Client: A glutamate on one helix of the target meets both helices of my minibinder. The target is a bacterial protein annotated as "RNA signal recognition particle 4.5S RNA".

Target sequence: MTYIDGYLAPVPAHKREAYIALGKKTGAVLMEYGALRIVESWIDDESGDDSQFHAEDARGDLENRTDGMVTTFAQAMRTQGDEGVVFSWVEWPDKETRDRGLAAAMADPRMQVNDEEGAFDGKRLIASGFTPILEF

Starting binder: MSERERLLESLAESAVRAMKYMGYDSLEPEKQDEKFLEILERNAKVFDFSDEDVEEFRKLYEERKQ

Modelled complex:
């Protein structure tokens, strides 16, 4: 089974092209070190009402909630202004390959990003590794 | 197929994709060979390739690049 690194980041819409350019450079380096597949995706504000992802009883609880309850990625990232959300992942053959490959990739000078290349505030990136528990 | 053979296949497939996304597949043939050898050397170091692994990785790469 594959191993997955998942990411969420808020990115200003006016920096979307800079984000894509950075991702092309860094993604190719990750592939040189064994990553199988990388997806970068931008939040779709027109993807529908959040309630469509909840069962009827859960929707009742959501209607009675106070402010501050988080039900969307945009809320979780606390987006402001023209910010969208990038939802991304990297697929690896297995965890051992990911541990070795990612460590080597992060040490590669081509992964260094200067301030002029920055597309978002790196402190607001959240990330985790995932082991798939079901695949079709 | 062995776990090691699956790994070599995956790494070779990733190398083909890396060559494409870096734009190396449009370089002069000698430059393409240089870039592939750099990827091979990095993988060999990171994943502890034996001489047999190197030969198999190269074969798998050639088969997959078309």
């Amino acid at each position: 089974m594959t191993y997955i690194d998942g990411y969420l980041a808020p990115v200003p819409a006016h920096k979307r092209e800079a984000y894509i350019a950075l991702g092309k450079k860094t993604g190719a380096v990750l592939m040189e070190y064994g990553a199988l597949r990388i997806v970068e995706s931008w939040i779709d504000d027109e993807s529908g009402d959040d309630s469509q992802f909840h069962a009827e009883d859960a929707r009742g609880d959501l209607e009675n909630r106070t402010d501050g309850m988080v039900t969307t990625f945009a809320q979780a990232m606390r987006t402001q202004g023209d910010e969208g959300v990038v939802f991304s992942w990297v697929e690896w053959p297995d965890k051992e390959t990911r541990d070795r490959g990612l460590a080597a990739a992060m040490a590669d000078p081509r992964m260094q990003v200067n301030d002029e290349e920055g597309a978002f505030d790196g402190k607001r990136l959240i990330a985790s590794g995932f082991t798939p528990i079901l695949e079709f | 197929m062995s776990e090691r053979e699956r790994l070599l296949e995956s790494l070779a497939e990733s190398a083909v994709r890396a060559m494409k996304y870096m734009g190396y597949d449009s370089l002069e043939p000698e430059k393409q060979d240089e870039k592939f050898l750099e990827i091979l050397e990095r993988n060999a170091k990171v994943f502890d390739f034996s001489d047999e692994d190197v030969e198999e990785f190269r074969k798998l790469y050639e088969e997959r690049k078309q």

Consultant: That is target E32. Throughout, changed residues belong to the binder, and the partners they touch belong to the target. All structures and binding effects here are predictions, so experiments might disagree.

Client: The first step is A18L with V46N. A18 rests against M31 and E32; V46 touches Y33, R100 and A104, and its backbone hydrogen-bonds to R100.

Consultant: The pair scores far below the starting design, with no reliable binding pose. Leucine may crowd a tight spot, or asparagine may be too polar for valine's patch.

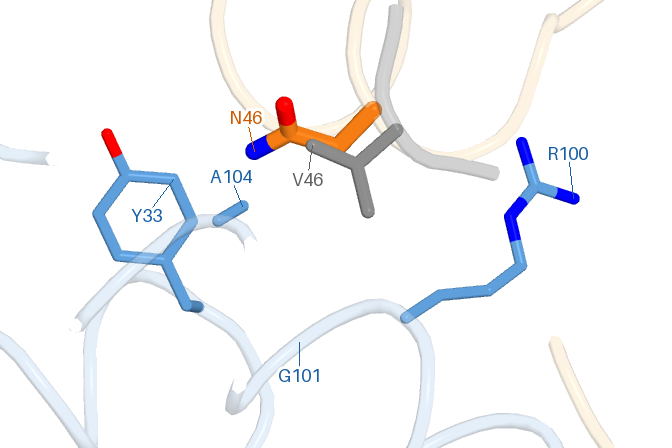
V46N beside target Y33, R100 and A104, with the old side chain gray, the new orange and target residues blue. Dashes in these pictures mark polar contacts in a single prediction; the text counts only contacts that most of the models share.

Client: What about R42H with F47Q? R42 forms a salt bridge with E32, touches Y33 and lies near positively charged R110. F47 contacts Y33, T97 and R100.

Consultant: This ranks lower than the start. H42 hydrogen-bonds to E32 and keeps Y33, while Q47 retains only T97. Losing the charge pair and aromatic packing probably outweighs new contacts from binder L7 and L11.

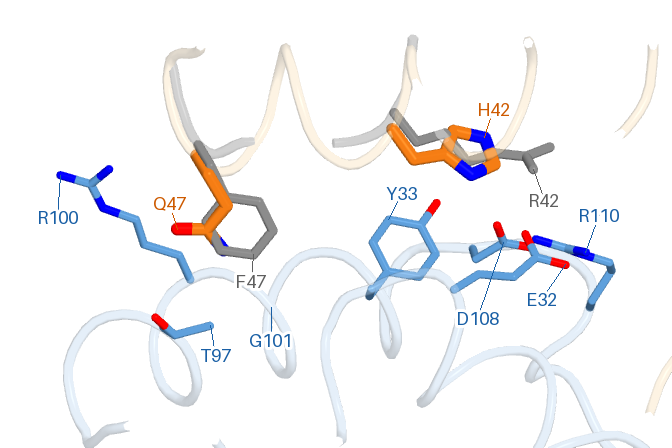
R42H and F47Q among target E32, Y33, T97 and R100.

Client: And S14F with R17M? S14 touches G34, R17 touches M31, and they hydrogen-bond to the backbones of A35 and L36, respectively.

Consultant: They are expected to reduce affinity greatly, and no dependable pose emerges. Neither new side chain can donate those hydrogen bonds, a plausible cause.

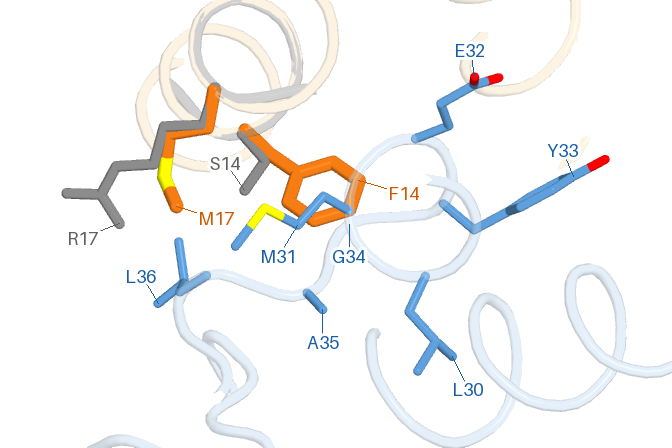
S14F and R17M overlaid on the earlier pose, near target M31, G34, A35 and L36.

Client: Next come S10I and Y21I, on the first helix. S10 meets P93, and Y21 meets M31.

Consultant: The variant ranks worse, so the start remains the current lead. I10 adds L36, but I21 trades M31 for A28, and binder S14 and A18 lose G34 and M31, respectively. Thinner coverage of that methionine may be the cost.

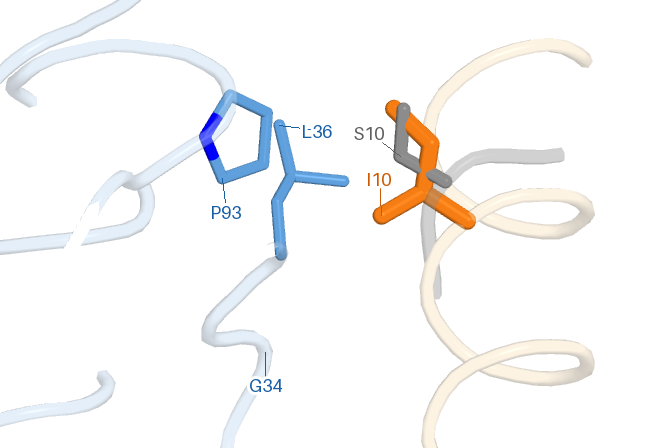
S10I near target G34, L36 and P93.

Client: How do M22F and I39M fare? M22 lies against A28, and I39, on the second helix, against E32.

Consultant: Together they score above the start and become the current lead. F22 spans A28 and V29, M39 keeps E32, and binder Y21 gains A28. The ring plausibly covers this nonpolar patch more fully, though either change could contribute.

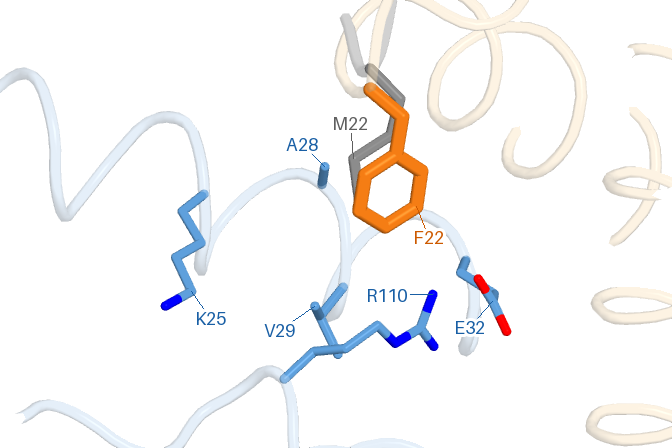
M22F beside target A28, V29 and E32.

Client: Then L11F with F47Y? L11 only grazes Y33 and G34, while F47 sits against Y33, T97 and R100.

Consultant: This step is expected to enhance affinity, and both changes carry forward. F11 lies on G34 and T97. Y47 packs against T97 and R100 and hydrogen-bonds to the backbones of Y33, T97 and G101. Binder L7 replaces S10 against P93. Fuller packing and added polar anchoring may both help.

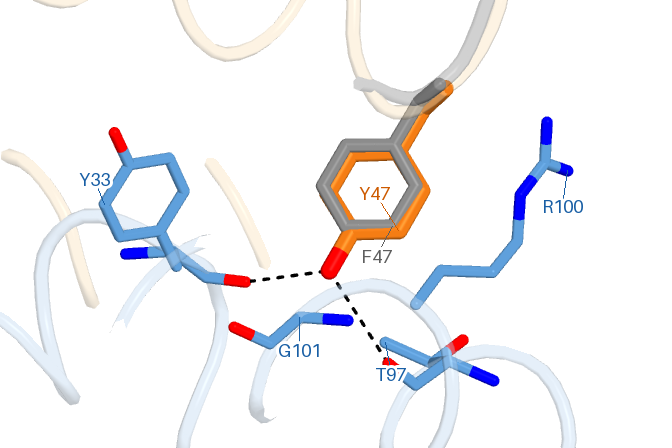
F47Y among target Y33, T97, R100 and G101.

Client: Suppose F11L removes that ring from G34 and T97, alongside L37E, which has no stable target partner beforehand?

Consultant: The ranking is about level, and the current lead stays. L11 again skims Y33 and G34, and E37 finds no steady partner. This hints that Y47 mattered more in the previous step, although L37E clouds the comparison.

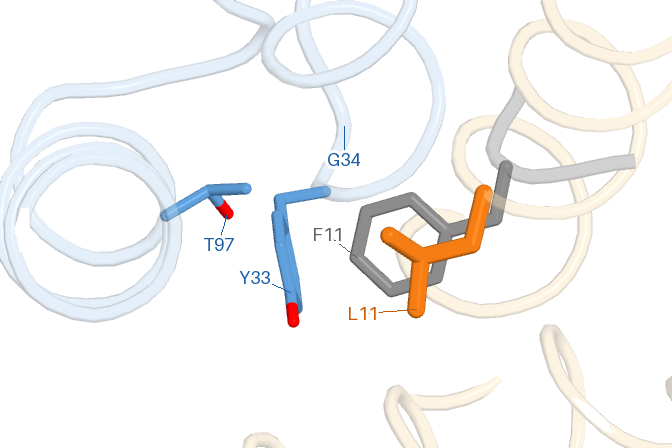
F11L near target Y33, G34 and T97.

Client: What of S14Y with A15L? S14 now touches M31 and G34 and bonds to the A35 backbone; A15 just brushes M31.

Consultant: That design ranks far lower and cannot be placed with confidence. These small residues probably sit too close to the target to allow so much extra bulk.

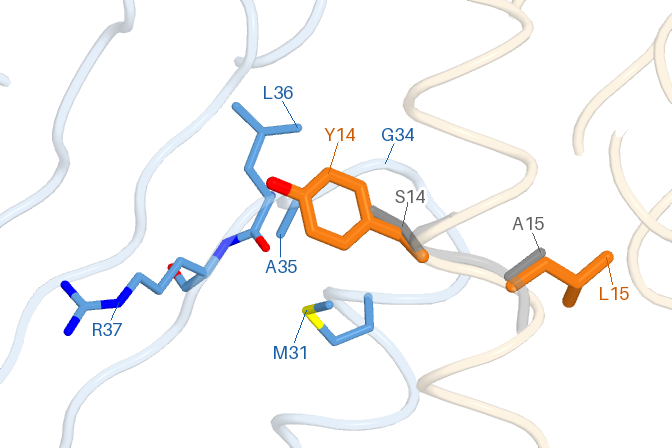
S14Y and A15L overlaid on the earlier pose, beside target M31, G34 and A35.

Client: And F11I with F22Y? F11 covers G34 and T97; F22 covers A28 and V29.

Consultant: Predicted affinity is roughly unchanged, so neither is kept. Y22 retains its packing, adds E32 and hydrogen-bonds to E32 and R110, while I11 hardly reaches the target. Gains and losses may cancel, or both may be small.

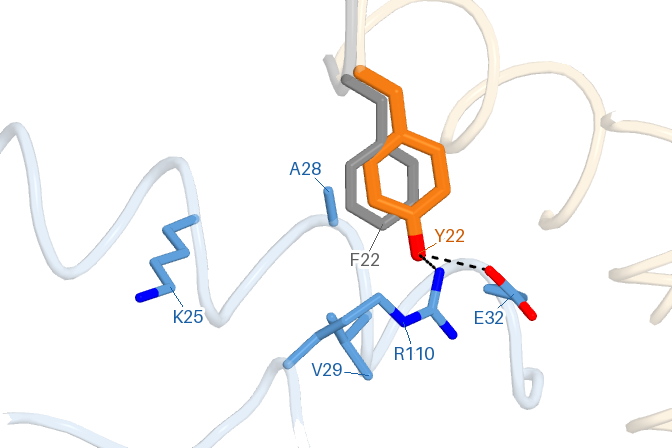
F22Y among target A28, V29, E32 and R110.

Client: Next is Y21H with M39N. Y21 leans on A28 and M31, and M39 on E32.

Consultant: It scores below the current lead. N39 still meets E32, but H21 leaves M31 and only skims A28. Smaller, more polar side chains likely bury less of this helix.

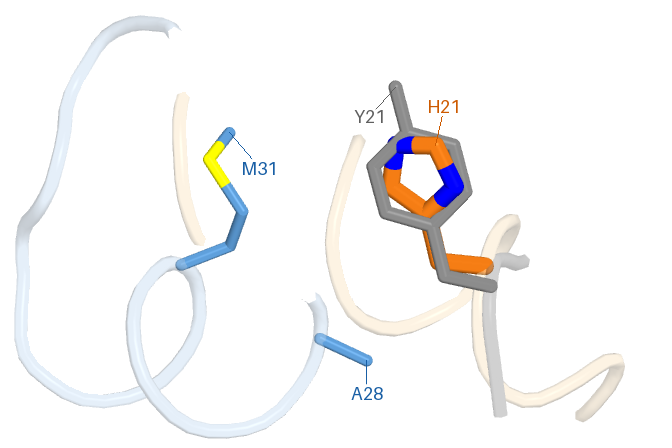
Y21H beside target A28 and M31.

Client: How about R17K with N43T? R17 touches M31 and hydrogen-bonds to the L36 backbone; N43 bonds to the E32 backbone.

Consultant: This pair ranks higher and becomes the current lead. K17 and T43 make the same contacts as their predecessors, so the contacts do not explain the gain.

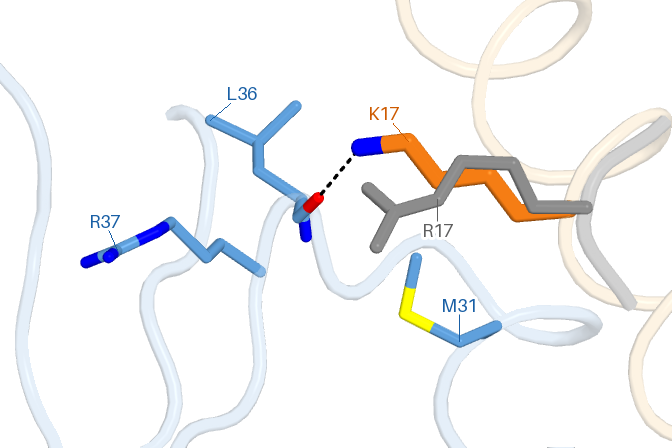
R17K near target M31, L36 and R37.

Client: What happens with L7Q and R42Y? L7 rests on P93, while R42 pairs with E32 and touches Y33.

Consultant: A large drop in affinity is predicted, with no trustworthy pose. Tyrosine cannot supply the salt bridge, and glutamine is a more polar partner for proline; either could matter.

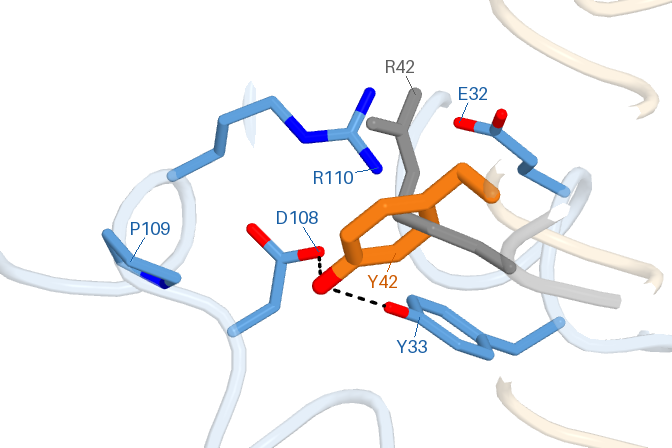
R42Y beside target E32, Y33 and R110.

Client: And L7F with R42P, replacing those same partners of P93, E32 and Y33?

Consultant: It ranks far worse than the current lead, again without a settled pose. Proline removes the charge and probably distorts the second helix, though L7F may share the blame.

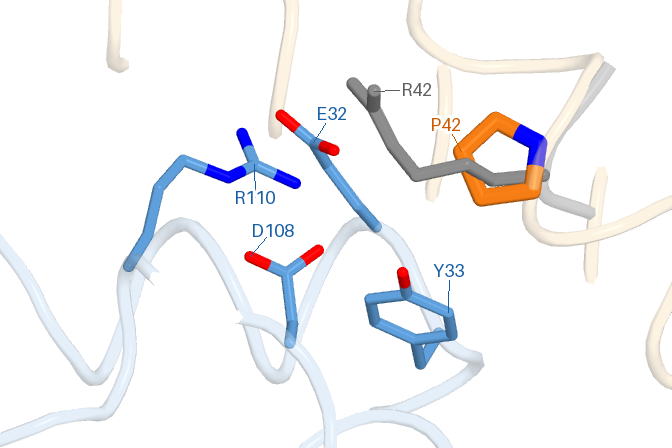
R42P near target E32, Y33 and R110.

Client: Consider K17W with Y21W. K17 touches M31 and bonds to the L36 backbone; Y21 spans A28 and M31.

Consultant: These score far below the current lead. W17 keeps M31 without the hydrogen bond, W21 keeps only A28, and binder T43 loses its bond to E32. The bulky rings may shift the binder out of position.

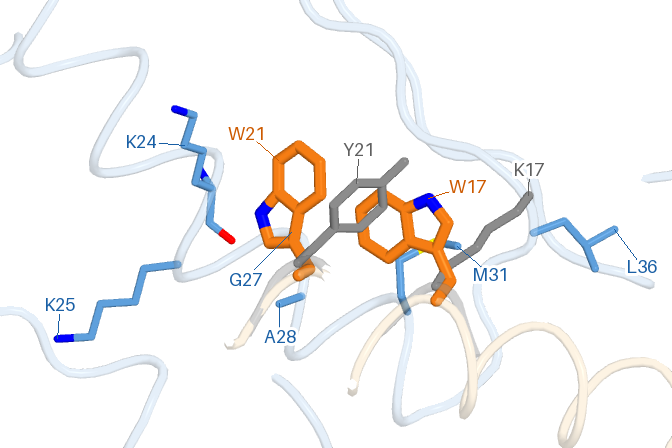
K17W and Y21W among target A28, M31 and L36.

Client: What about F22M with T43R? F22 lies across A28 and V29, and T43 bonds to the E32 backbone.

Consultant: The step is expected to reduce affinity sharply. M22 loses V29. R43 bonds to the backbones of M31 and E32, but binder S14 loses its bond to A35. Less packing, or a long arginine disturbing the fit, could be responsible.

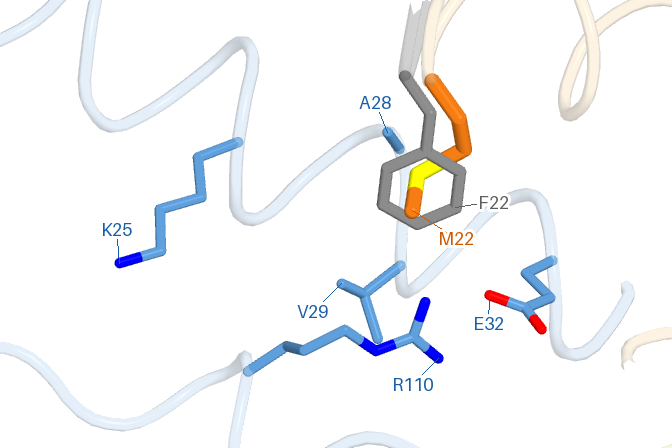
F22M beside target A28, V29 and E32.

Client: And S14H with Y47Q? S14 touches G34 and bonds to A35. Y47 packs against T97 and R100 and bonds to the Y33, T97 and G101 backbones.

Consultant: The result ranks much lower. H14 touches M31 and L36 and bonds to the A35 and L36 backbones, while binder K17 loses both its contacts. Q47 keeps most of tyrosine's partners but loses G101. Histidine may displace the lysine, and flexible glutamine may fill the site less well than a ring.

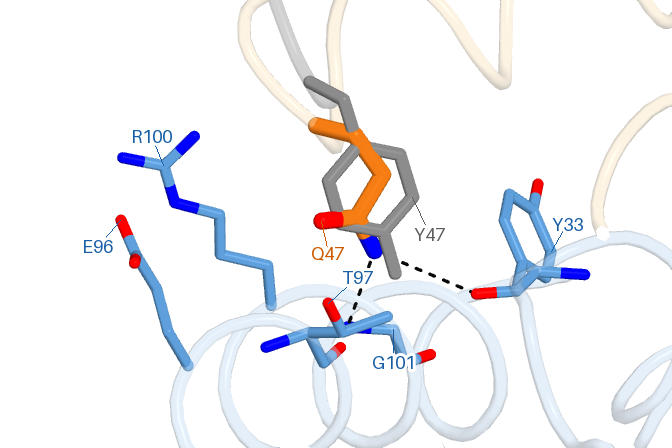
Y47Q among target Y33, T97, R100 and G101.

Client: Which design comes out best overall?

Consultant: The one carrying L11F, R17K, M22F, I39M, N43T and F47Y. It scores far above the start, with a confidently predicted interface.

Its sequence: MSERERLLESFAESAVKAMKYFGYDSLEPEKQDEKFLEMLERTAKVYDFSDEDVEEFRKLYEERKQ

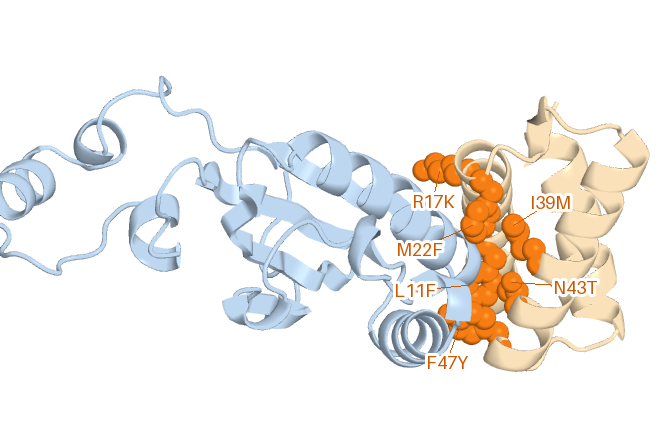
The whole final complex, with the target pale blue, the binder pale orange and side chains differing from the start as orange spheres.

Client: So what does this target want from a binder?

Consultant: Because changes come in pairs, individual preferences are inferences. The predictions favor surrounding target E32 with a positive R42, a short hydrogen-bonding T43 and packing from M39 and a small A18. They favor aromatic Y21 and F22 over the nonpolar patch of A28, V29 and M31.

Exposed target backbone suits a small S14 at A35, a slender K17 at L36, and Y47 at Y33, T97 and G101. Nonpolar L7 and V46 cover P93 and A104, respectively, and acidic binder D48 pairs with R100. Position 11 appears tolerant of different hydrophobic side chains.

The predictions disfavor pairs that add bulk at 14, 15, 18 or 43, put tryptophans at 17 and 21, replace R42, or place polar amides at 46 or 47.